A lysine stood at the end of a helix, just where the chain turned back, offering a positive charge beside a stretch of hydrophobic surface. It marked one edge of our site on LafD, a flagellar protein from Yersinia, and the binder facing it was an antibody Fv. Every structure and every change in binding here came from computation, and none was measured.

The target sequence: MTILATAEALSSELESVSQSKDWPRLLLVDERVAHLLVSIAKQKVSSDSVQSLKLLQQSHQRAIQRCQAYQQVLKADMEQMRNRQEGISAYAATAIRAYHDMAQEEGR

The starting design: VH: EVQLQQSGPELVKPGASVKISCKASGYTFLRFWMNWVKQSHGKSLEWIGNIYPGEDDISYNQKFKGKATLTVDKSSTTAYMELRSLTSEDSAVYYCTRSSRTRMDLDYWGQGTTLTVSS VL: DIVMTQSHKFMSTSVGDRVSITCKASQDILLFLAWYQQKPGQSPKLLIYSASTRHTGVPDRFTGSGSGTDFTFTISSVQAEDLAVYYCQQSLQFPFTFGGGTKLEIK

The two are predicted to dock like this:
Amino acid sequence: MTILATAEALSSELESVSQSKDWPRLLLVDERVAHLLVSIAKQKVSSDSVQSLKLLQQSHQRAIQRCQAYQQVLKADMEQMRNRQEGISAYAATAIRAYHDMAQEEGR
Amino acid sequence: EVQLQQSGPELVKPGASVKISCKASGYTFLRFWMNWVKQSHGKSLEWIGNIYPGEDDISYNQKFKGKATLTVDKSSTTAYMELRSLTSEDSAVYYCTRSSRTRMDLDYWGQGTTLTVSS
Amino acid sequence: DIVMTQSHKFMSTSVGDRVSITCKASQDILLFLAWYQQKPGQSPKLLIYSASTRHTGVPDRFTGSGSGTDFTFTISSVQAEDLAVYYCQQSLQFPFTFGGGTKLEIK
Repeated sequence: MTILATAEALSSELESVSQSKDWPRLLLVDERVAHLLVSIAKQKVSSDSVQSLKLLQQSHQRAIQRCQAYQQVLKADMEQMRNRQEGISAYAATAIRAYHDMAQEEGR
Repeated sequence: EVQLQQSGPELVKPGASVKISCKASGYTFLRFWMNWVKQSHGKSLEWIGNIYPGEDDISYNQKFKGKATLTVDKSSTTAYMELRSLTSEDSAVYYCTRSSRTRMDLDYWGQGTTLTVSS
Repeated sequence: DIVMTQSHKFMSTSVGDRVSITCKASQDILLFLAWYQQKPGQSPKLLIYSASTRHTGVPDRFTGSGSGTDFTFTISSVQAEDLAVYYCQQSLQFPFTFGGGTKLEIK
């Protein structure tokens, strides 16, 4: 596959995978982007590949932005879960103490 | 947290060789290119070359072919650069620095190793 | 080899000023351009990658622009801690090459 064809395929995949939030597959596409960049670095880029490489950079940046946005959502959800667990733990401790106090008074 | 810890400063005589180490931690060593950069006093930065530890793929700046040799030890996650036939022009600060995976910019740098070549 | 040229070796400015540093590539490097800051006694630090994208933790006052051969790095309101040498670097082709650096001095 040529540099041009590879760049076009990767651009399309980056858009599709990041829009569908298929982050495991995005990591696989990232591997192929990394290999393409090394190939480009070792050789001179032809003029007919320039536009495709620009589009690839743009698609990659959008995919990163989508991933970062999802990470922020996930981080907020985890913070919310942690706060609920702390509230539940405090509530449970209070209930256990109240039960323990009632049991001591009844045993008299 | 990505860390690149380089070996200490070297004072050597002309004609000798030196091997500078760069211990990497906090990331998957085999999946990122490691680069070496020279900075002479009061001068700009010069890229020496890089090595991909996963496949032992090595690229050199033509200026440093025959001067520098890049190797890695995968088990200790350590990159090495050997400089041979040292002259006073080799006196500089040398950095190891990691390429970002999908952009190839140099996102993390070692602290630098000062090499002084004098009689 | 791709030659990276920073036309100004030194620039002097005051806190609060806007300053721009230029970088020219000898051939089209698309958006494969990074900017580094090197403070006295420190290693270089990545500030801007892909010509205009800030690296994580980099303050908003640092911006980059340009594509192709002409690139600009701007500090919108200079702070005292911005005393450093600033380098551009292309990452399109081996050997990677750096500009000569621009030393920013703060009054």

HC and LC mark the antibody's heavy and light chains, each numbered sequentially, and residues without either label belong to the target. That lysine was K42. Each mutant was made from the best design so far, the template, and compared with it.

We begin with HC R101L and LC Q93R. The arginine, in CDR-H3, had formed a salt bridge with E31 and rested against A34; the glutamine, in CDR-L3, had hydrogen-bonded to the Q43 backbone. With these in place, the target was predicted to be engaged worse than by the template. No reliable pose emerged. Leucine could not pair with an acid, a plausible cost, though either replacement might have been responsible.

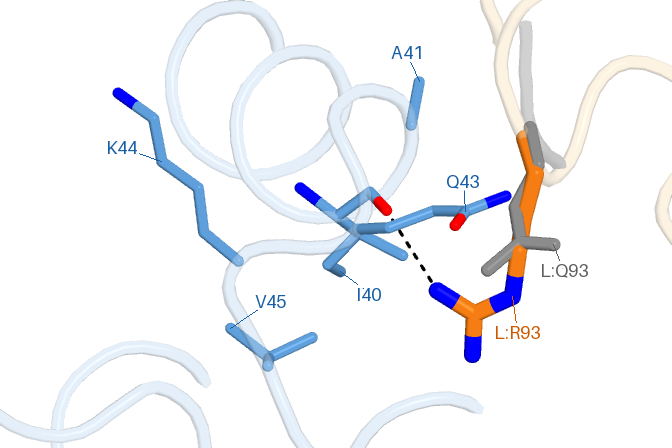
LC Q93R near Q43 and K44, with the old side chain gray, the new one orange and target residues blue. Dashes in these pictures mark polar contacts in a single prediction; the description keeps to bonds found in a majority of the models.

Next came HC W33Y, where the CDR-H1 tryptophan had covered V38, and LC L31Q, where the CDR-L1 leucine had leaned on Q57. The mutant's modelled grip was looser than before. Its placement was uncertain, but both replacements put more polar groups into packing positions, which may have hurt.

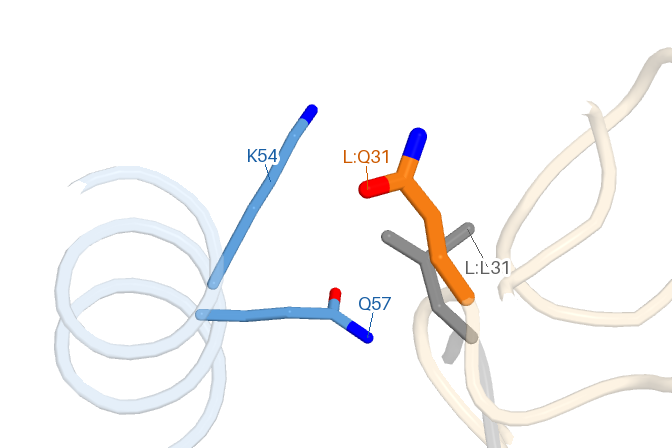
LC L31Q beside K54 and Q57.

HC R101L returned, again removing the partner of E31, now with LC Q93Y at the Q43 backbone contact. Set against the template, this mutant was predicted to bind far more weakly. It had no dependable pose. Since it differed from the first mutant only at LC 93, tyrosine seemed less welcome than arginine beside that target loop.

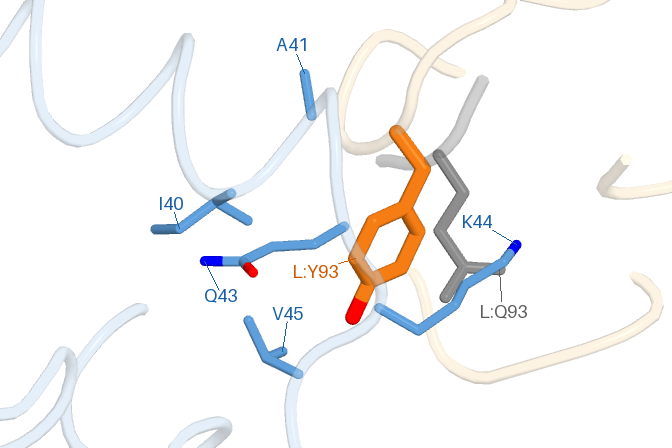
LC Q93Y by A41, Q43 and K44.

HC D57Y/R101G replaced the CDR-H2 aspartate that paired with K42 and the arginine that paired with E31. The computed call was a large loss. The complex could not be placed with confidence. Both salt bridges had been given up together, a likely reason, and glycine may also have loosened CDR-H3.

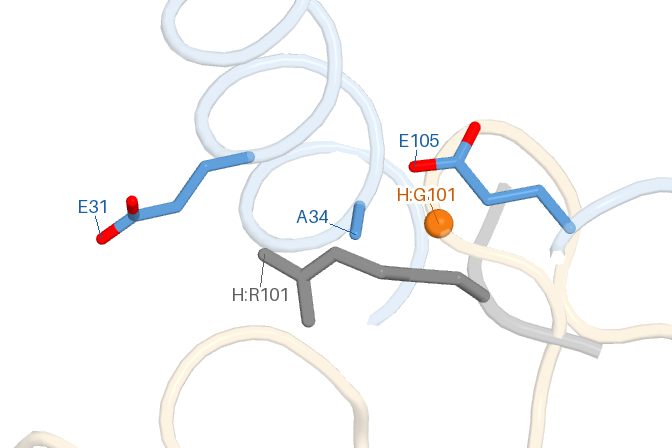
HC R101G with E31, A34 and E105.

In LC F32L/L92Y, the phenylalanine had lain against L37 and Q57, while the leucine had only grazed I40, A41 and V45. Here the prediction was that the mutant bound much worse. Without a trustworthy pose, I can only suggest that it lost a useful flat ring in one place and crowded the other.

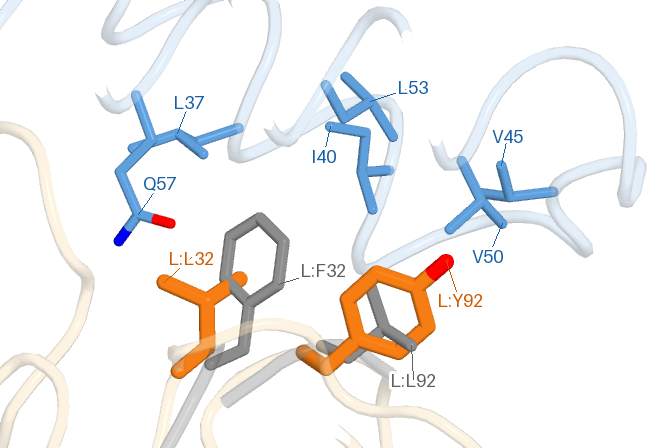
LC F32L/L92Y among L37, I40, V45, L53 and Q57.

Then came HC G54L, at a CDR-H2 position with no lasting target contact, and LC L30I, whose leucine sat against V50, L53 and K54. With this pair, the target was predicted to be engaged better than by the template. HC L54 still made no stable contact and LC I30 kept the same neighbours, so the contacts did not explain the gain. This became the template.

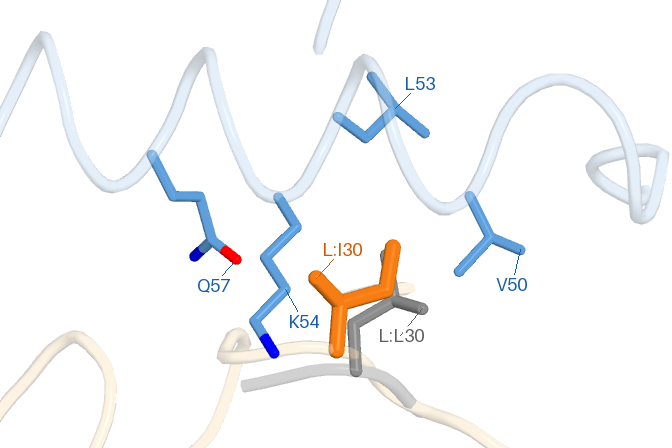
LC L30I against V50, L53 and K54.

HC W33L/T102V changed the ring over V38 and a CDR-H3 threonine that touched D30 and hydrogen-bonded to H60. The predicted grip was looser than the template's. HC L33 lost V38. HC V102 nestled among V33, A34, H60 and E106 but had no hydroxyl to offer, and LC T53 lost its hydrogen bond to Q61. The added packing apparently did not cover those losses.

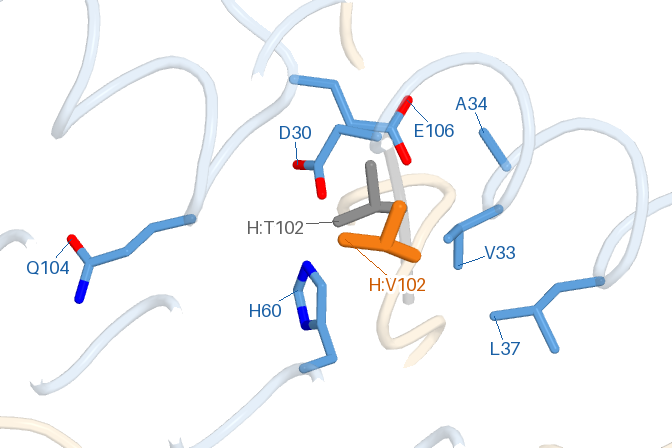
HC T102V near D30, V33, A34, H60 and E106.

HC T102A, at that same H60 contact, came with LC S50K/L92T. The CDR-L2 serine had brushed Q57 and Q61, and the leucine now rested on V45. Compared with the template, the mutant was expected to bind far more weakly. No clear pose was found. The missing hydroxyl, the new charge and the reduced cover for V45 were all candidates.

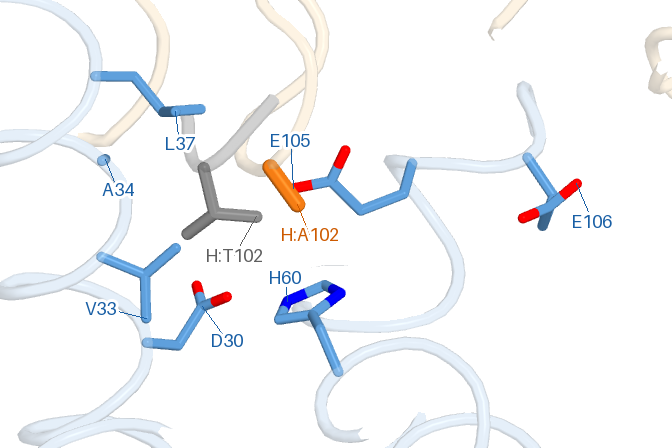
HC T102A near D30, V33 and H60.

HC F32H altered a CDR-H1 ring that just reached E105, and LC L92R altered the leucine on V45. The predicted result was a large loss. The binding geometry was unresolved, though a charged arginine would plausibly sit badly against hydrophobic I40 and V45.

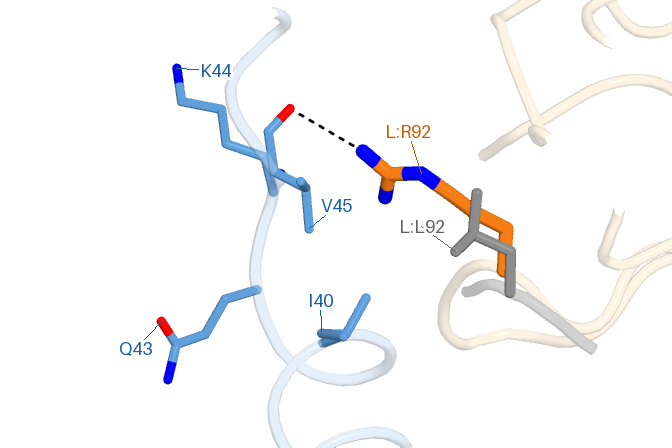
LC L92R beside I40, K44 and V45.

Now take HC F32Y, at the same glancing contact with E105, and LC T53N, where the CDR-L2 threonine had hydrogen-bonded to Q61. This mutant, the model said, bound the target better. The tyrosine still only skimmed E105, and the asparagine lay against Q61 without the hydrogen bond, so the contacts offered no clear reason. Both replacements were carried forward.

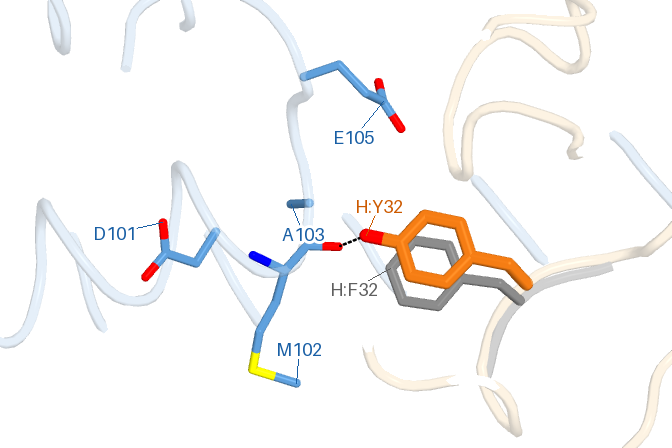
HC F32Y near the target's D101, M102, A103 and E105.

HC D57W removed the partner of K42, while LC I30Q changed the isoleucine on V50, L53 and K54. With these in place, predicted engagement was far worse than the template's. There was no convincing pose. Losing a charge pair while putting an amide on a hydrophobic patch could have cost on both sides.

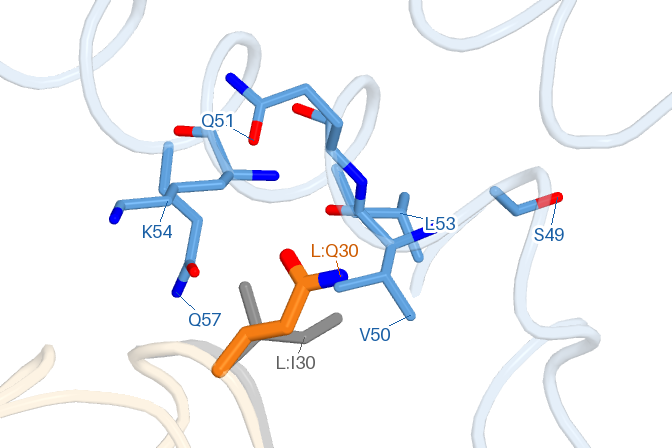
LC I30Q, laid onto the earlier design's pose, near V50, L53 and K54.

HC W33F/M104K/D107T changed the tryptophan on V38, a CDR-H3 methionine against L37 and V38, and an aspartate at the fringe of E105. The modelled grip was tighter than before. HC F33 kept V38, HC K104 hydrogen-bonded to the L37 backbone, and HC T107 made no persistent contact. HC R101 gained packing on A34 and V38, and HC T102 on A34, although HC T102 left D30 and LC F32 left L37. CDR-H3 may have seated better, and removing an acid near E105 may have eased repulsion. All three replacements joined the template.

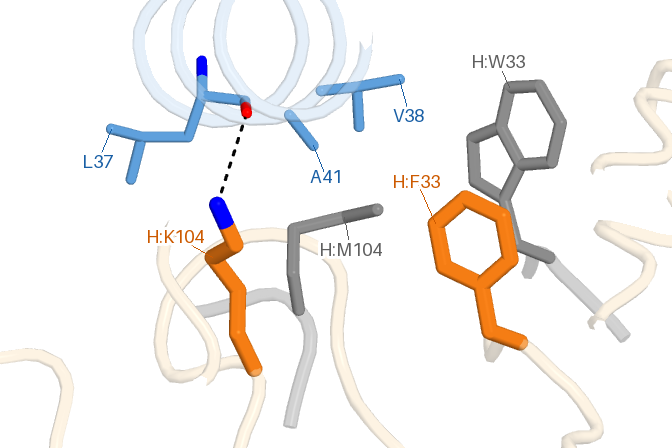
HC W33F/M104K with L37, V38 and A41.

LC I30W/L92W enlarged the residue on V50, L53 and K54 and the one now lightly touching I40, A41 and V45. Against the template, the mutant was predicted to bind far more weakly. LC W92 reached I40, V45 and L53, but LC W30 kept only K54. Across the interface, HC Y32 lost a hydrogen bond to the Q104 backbone and HC R103 a salt bridge with E106. Despite some new heavy-chain contacts, the bulky rings seemed to have shifted the fit unfavorably.

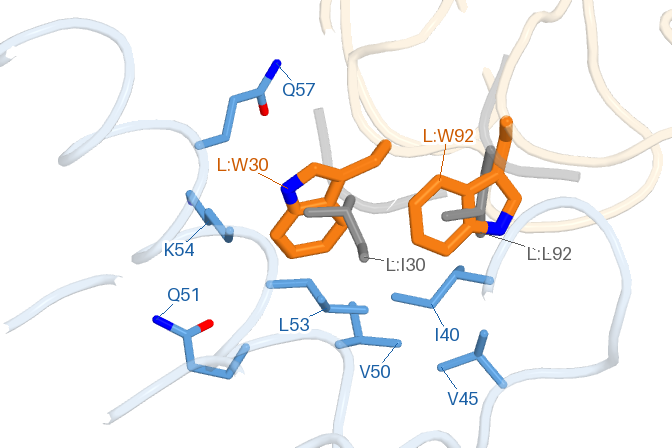
LC I30W/L92W among I40, V45, V50, L53 and K54.

HC Y32N/T102R came with LC F32L. In this template the tyrosine lay on Q104 and bonded to its backbone, the threonine touched V33, A34 and H60 and hydrogen-bonded to E105, and the phenylalanine rested on Q57. The computed call was a large loss. HC R102 formed salt bridges with D30 and E31, but HC N32 let go of Q104, LC L32 let go of Q57, and the HC R103 bridge to E106 broke. New charge pairs apparently could not make up for the lost fit.

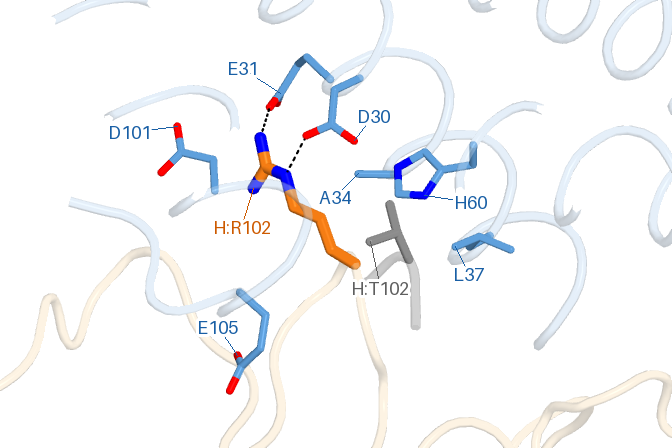
HC T102R near D30, E31, A34 and H60.

HC Y32F took the hydroxyl from the ring on Q104. Alongside it, LC L31N replaced a leucine that now lay against K54 and Q58, with a backbone hydrogen bond to Q57. As for this mutant, it was predicted to bind worse. HC F32 touched Q104 and G107 without the hydrogen bond, while LC N31 bonded to Q57 but gave up the packing. The links from HC R103 to E106 and LC Y49 to Q61 also went. Both the hydroxyl and the leucine may have mattered.

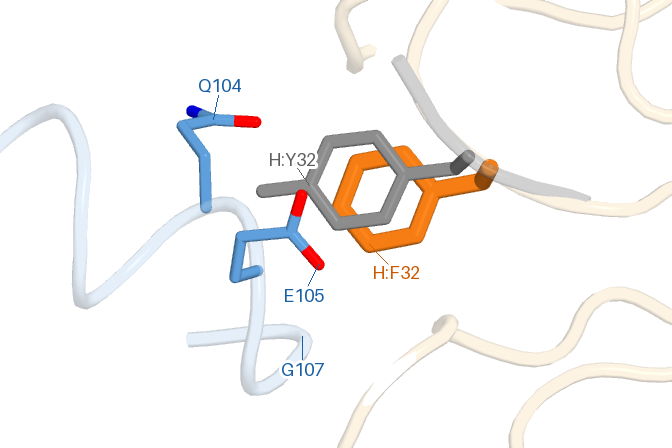
HC Y32F beside Q104, E105 and G107.

HC Y27F/K104A and LC Y49E changed a CDR-H1 tyrosine with no regular target contact, the lysine bonded to the L37 backbone, and a framework tyrosine hydrogen-bonded to Q61 and E106. With these in place, the target was predicted to be engaged far worse. None of the new side chains held the target, and HC Y32 traded its Q104 hydrogen bond for one to E105. Alanine could not replace the lysine's bond, and glutamate near E106 probably added repulsion.

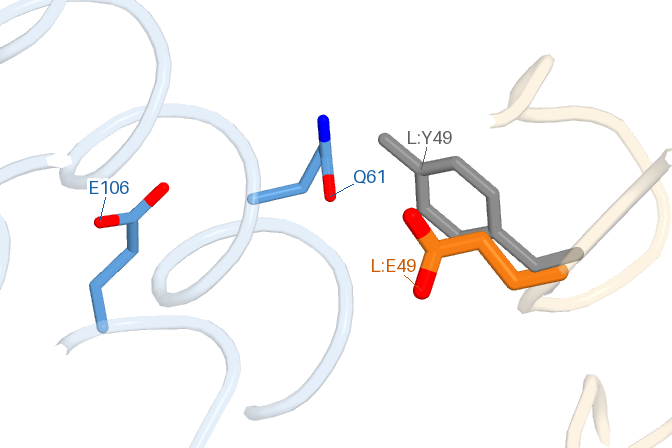
LC Y49E with Q61 and E106.

HC G26W, at a CDR-H1 glycine with no sustained target contact, accompanied LC I30Q on the V50, L53 and K54 patch. The expected grip was much looser than before. No pose was credible. Both mutants carrying LC Q30 had now fared badly, which suggested a need for a hydrophobic residue there, though replacing glycine could also have strained the loop.

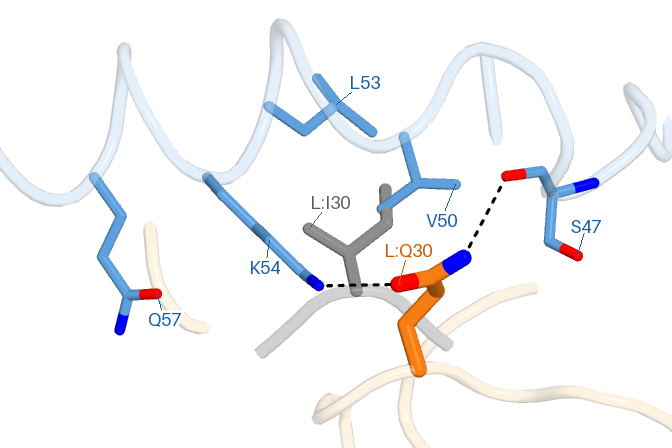
LC I30Q near V50, L53 and K54.

HC S59Y came with LC L31T/S50N. The serines had only brushed K42 and Q57, respectively, while the leucine lay along K54 and Q58. Relative to the template, the mutant was predicted to bind more weakly. HC Y59 stayed marginal. Both new light-chain residues hydrogen-bonded to Q57, but the leucine's packing vanished, as did the bond from LC Y49 and the packing from LC N53 to Q61. Extra bonds to Q57 seemed a poor trade.

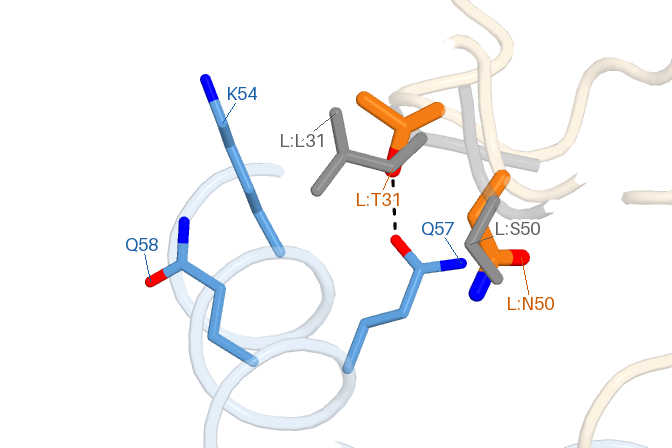
LC L31T/S50N along K54, Q57 and Q58.

The best design overall was therefore the template carrying HC F32Y/W33F/G54L/M104K/D107T and LC L30I/T53N. It was predicted to bind far better than the start, with a confidently modelled interface.

Its sequence: VH: EVQLQQSGPELVKPGASVKISCKASGYTFLRYFMNWVKQSHGKSLEWIGNIYPLEDDISYNQKFKGKATLTVDKSSTTAYMELRSLTSEDSAVYYCTRSSRTRKDLTYWGQGTTLTVSS VL: DIVMTQSHKFMSTSVGDRVSITCKASQDIILFLAWYQQKPGQSPKLLIYSASNRHTGVPDRFTGSGSGTDFTFTISSVQAEDLAVYYCQQSLQFPFTFGGGTKLEIK

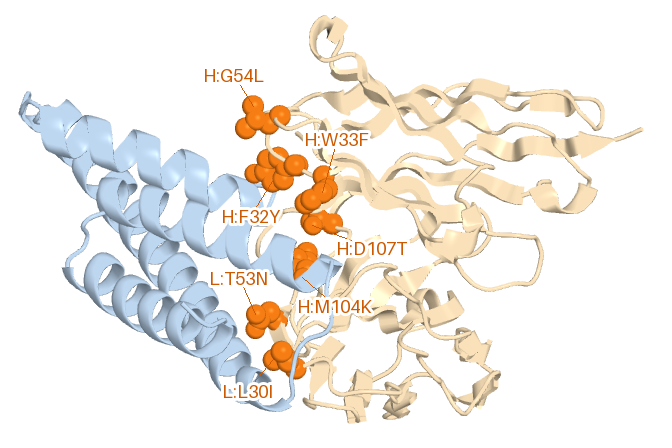
The final complex, with the target pale blue, the binder pale orange and side chains that differ from the start as orange spheres.

So what did this target want? Replacements always came in groups, so each preference was an inference. The predictions favored complementary charges, with HC R101 at E31, HC D57 at K42 and HC R103 at E106. They favored an aromatic ring at HC 33 over V38, with phenylalanine sufficient, a small hydroxyl-bearing threonine at HC 102 near A34, H60 and E105, and tyrosine at HC 32 against Q104. Backbone hydrogen bonds ran from HC K104 to L37, LC Q93 to Q43 and LC F94 to A41.

On the light chain, the predictions favored medium-sized aliphatic residues: LC I30 on V50, L53 and K54, LC L31 along K54 and Q58, and LC L92 near V45. They also favored keeping LC F32 on Q57 and LC Y49 between Q61 and E106. They argued against breaking the salt bridges, putting polar or oversized side chains on the hydrophobic patches, placing an acid near E106, and buying new polar contacts at the price of existing packing.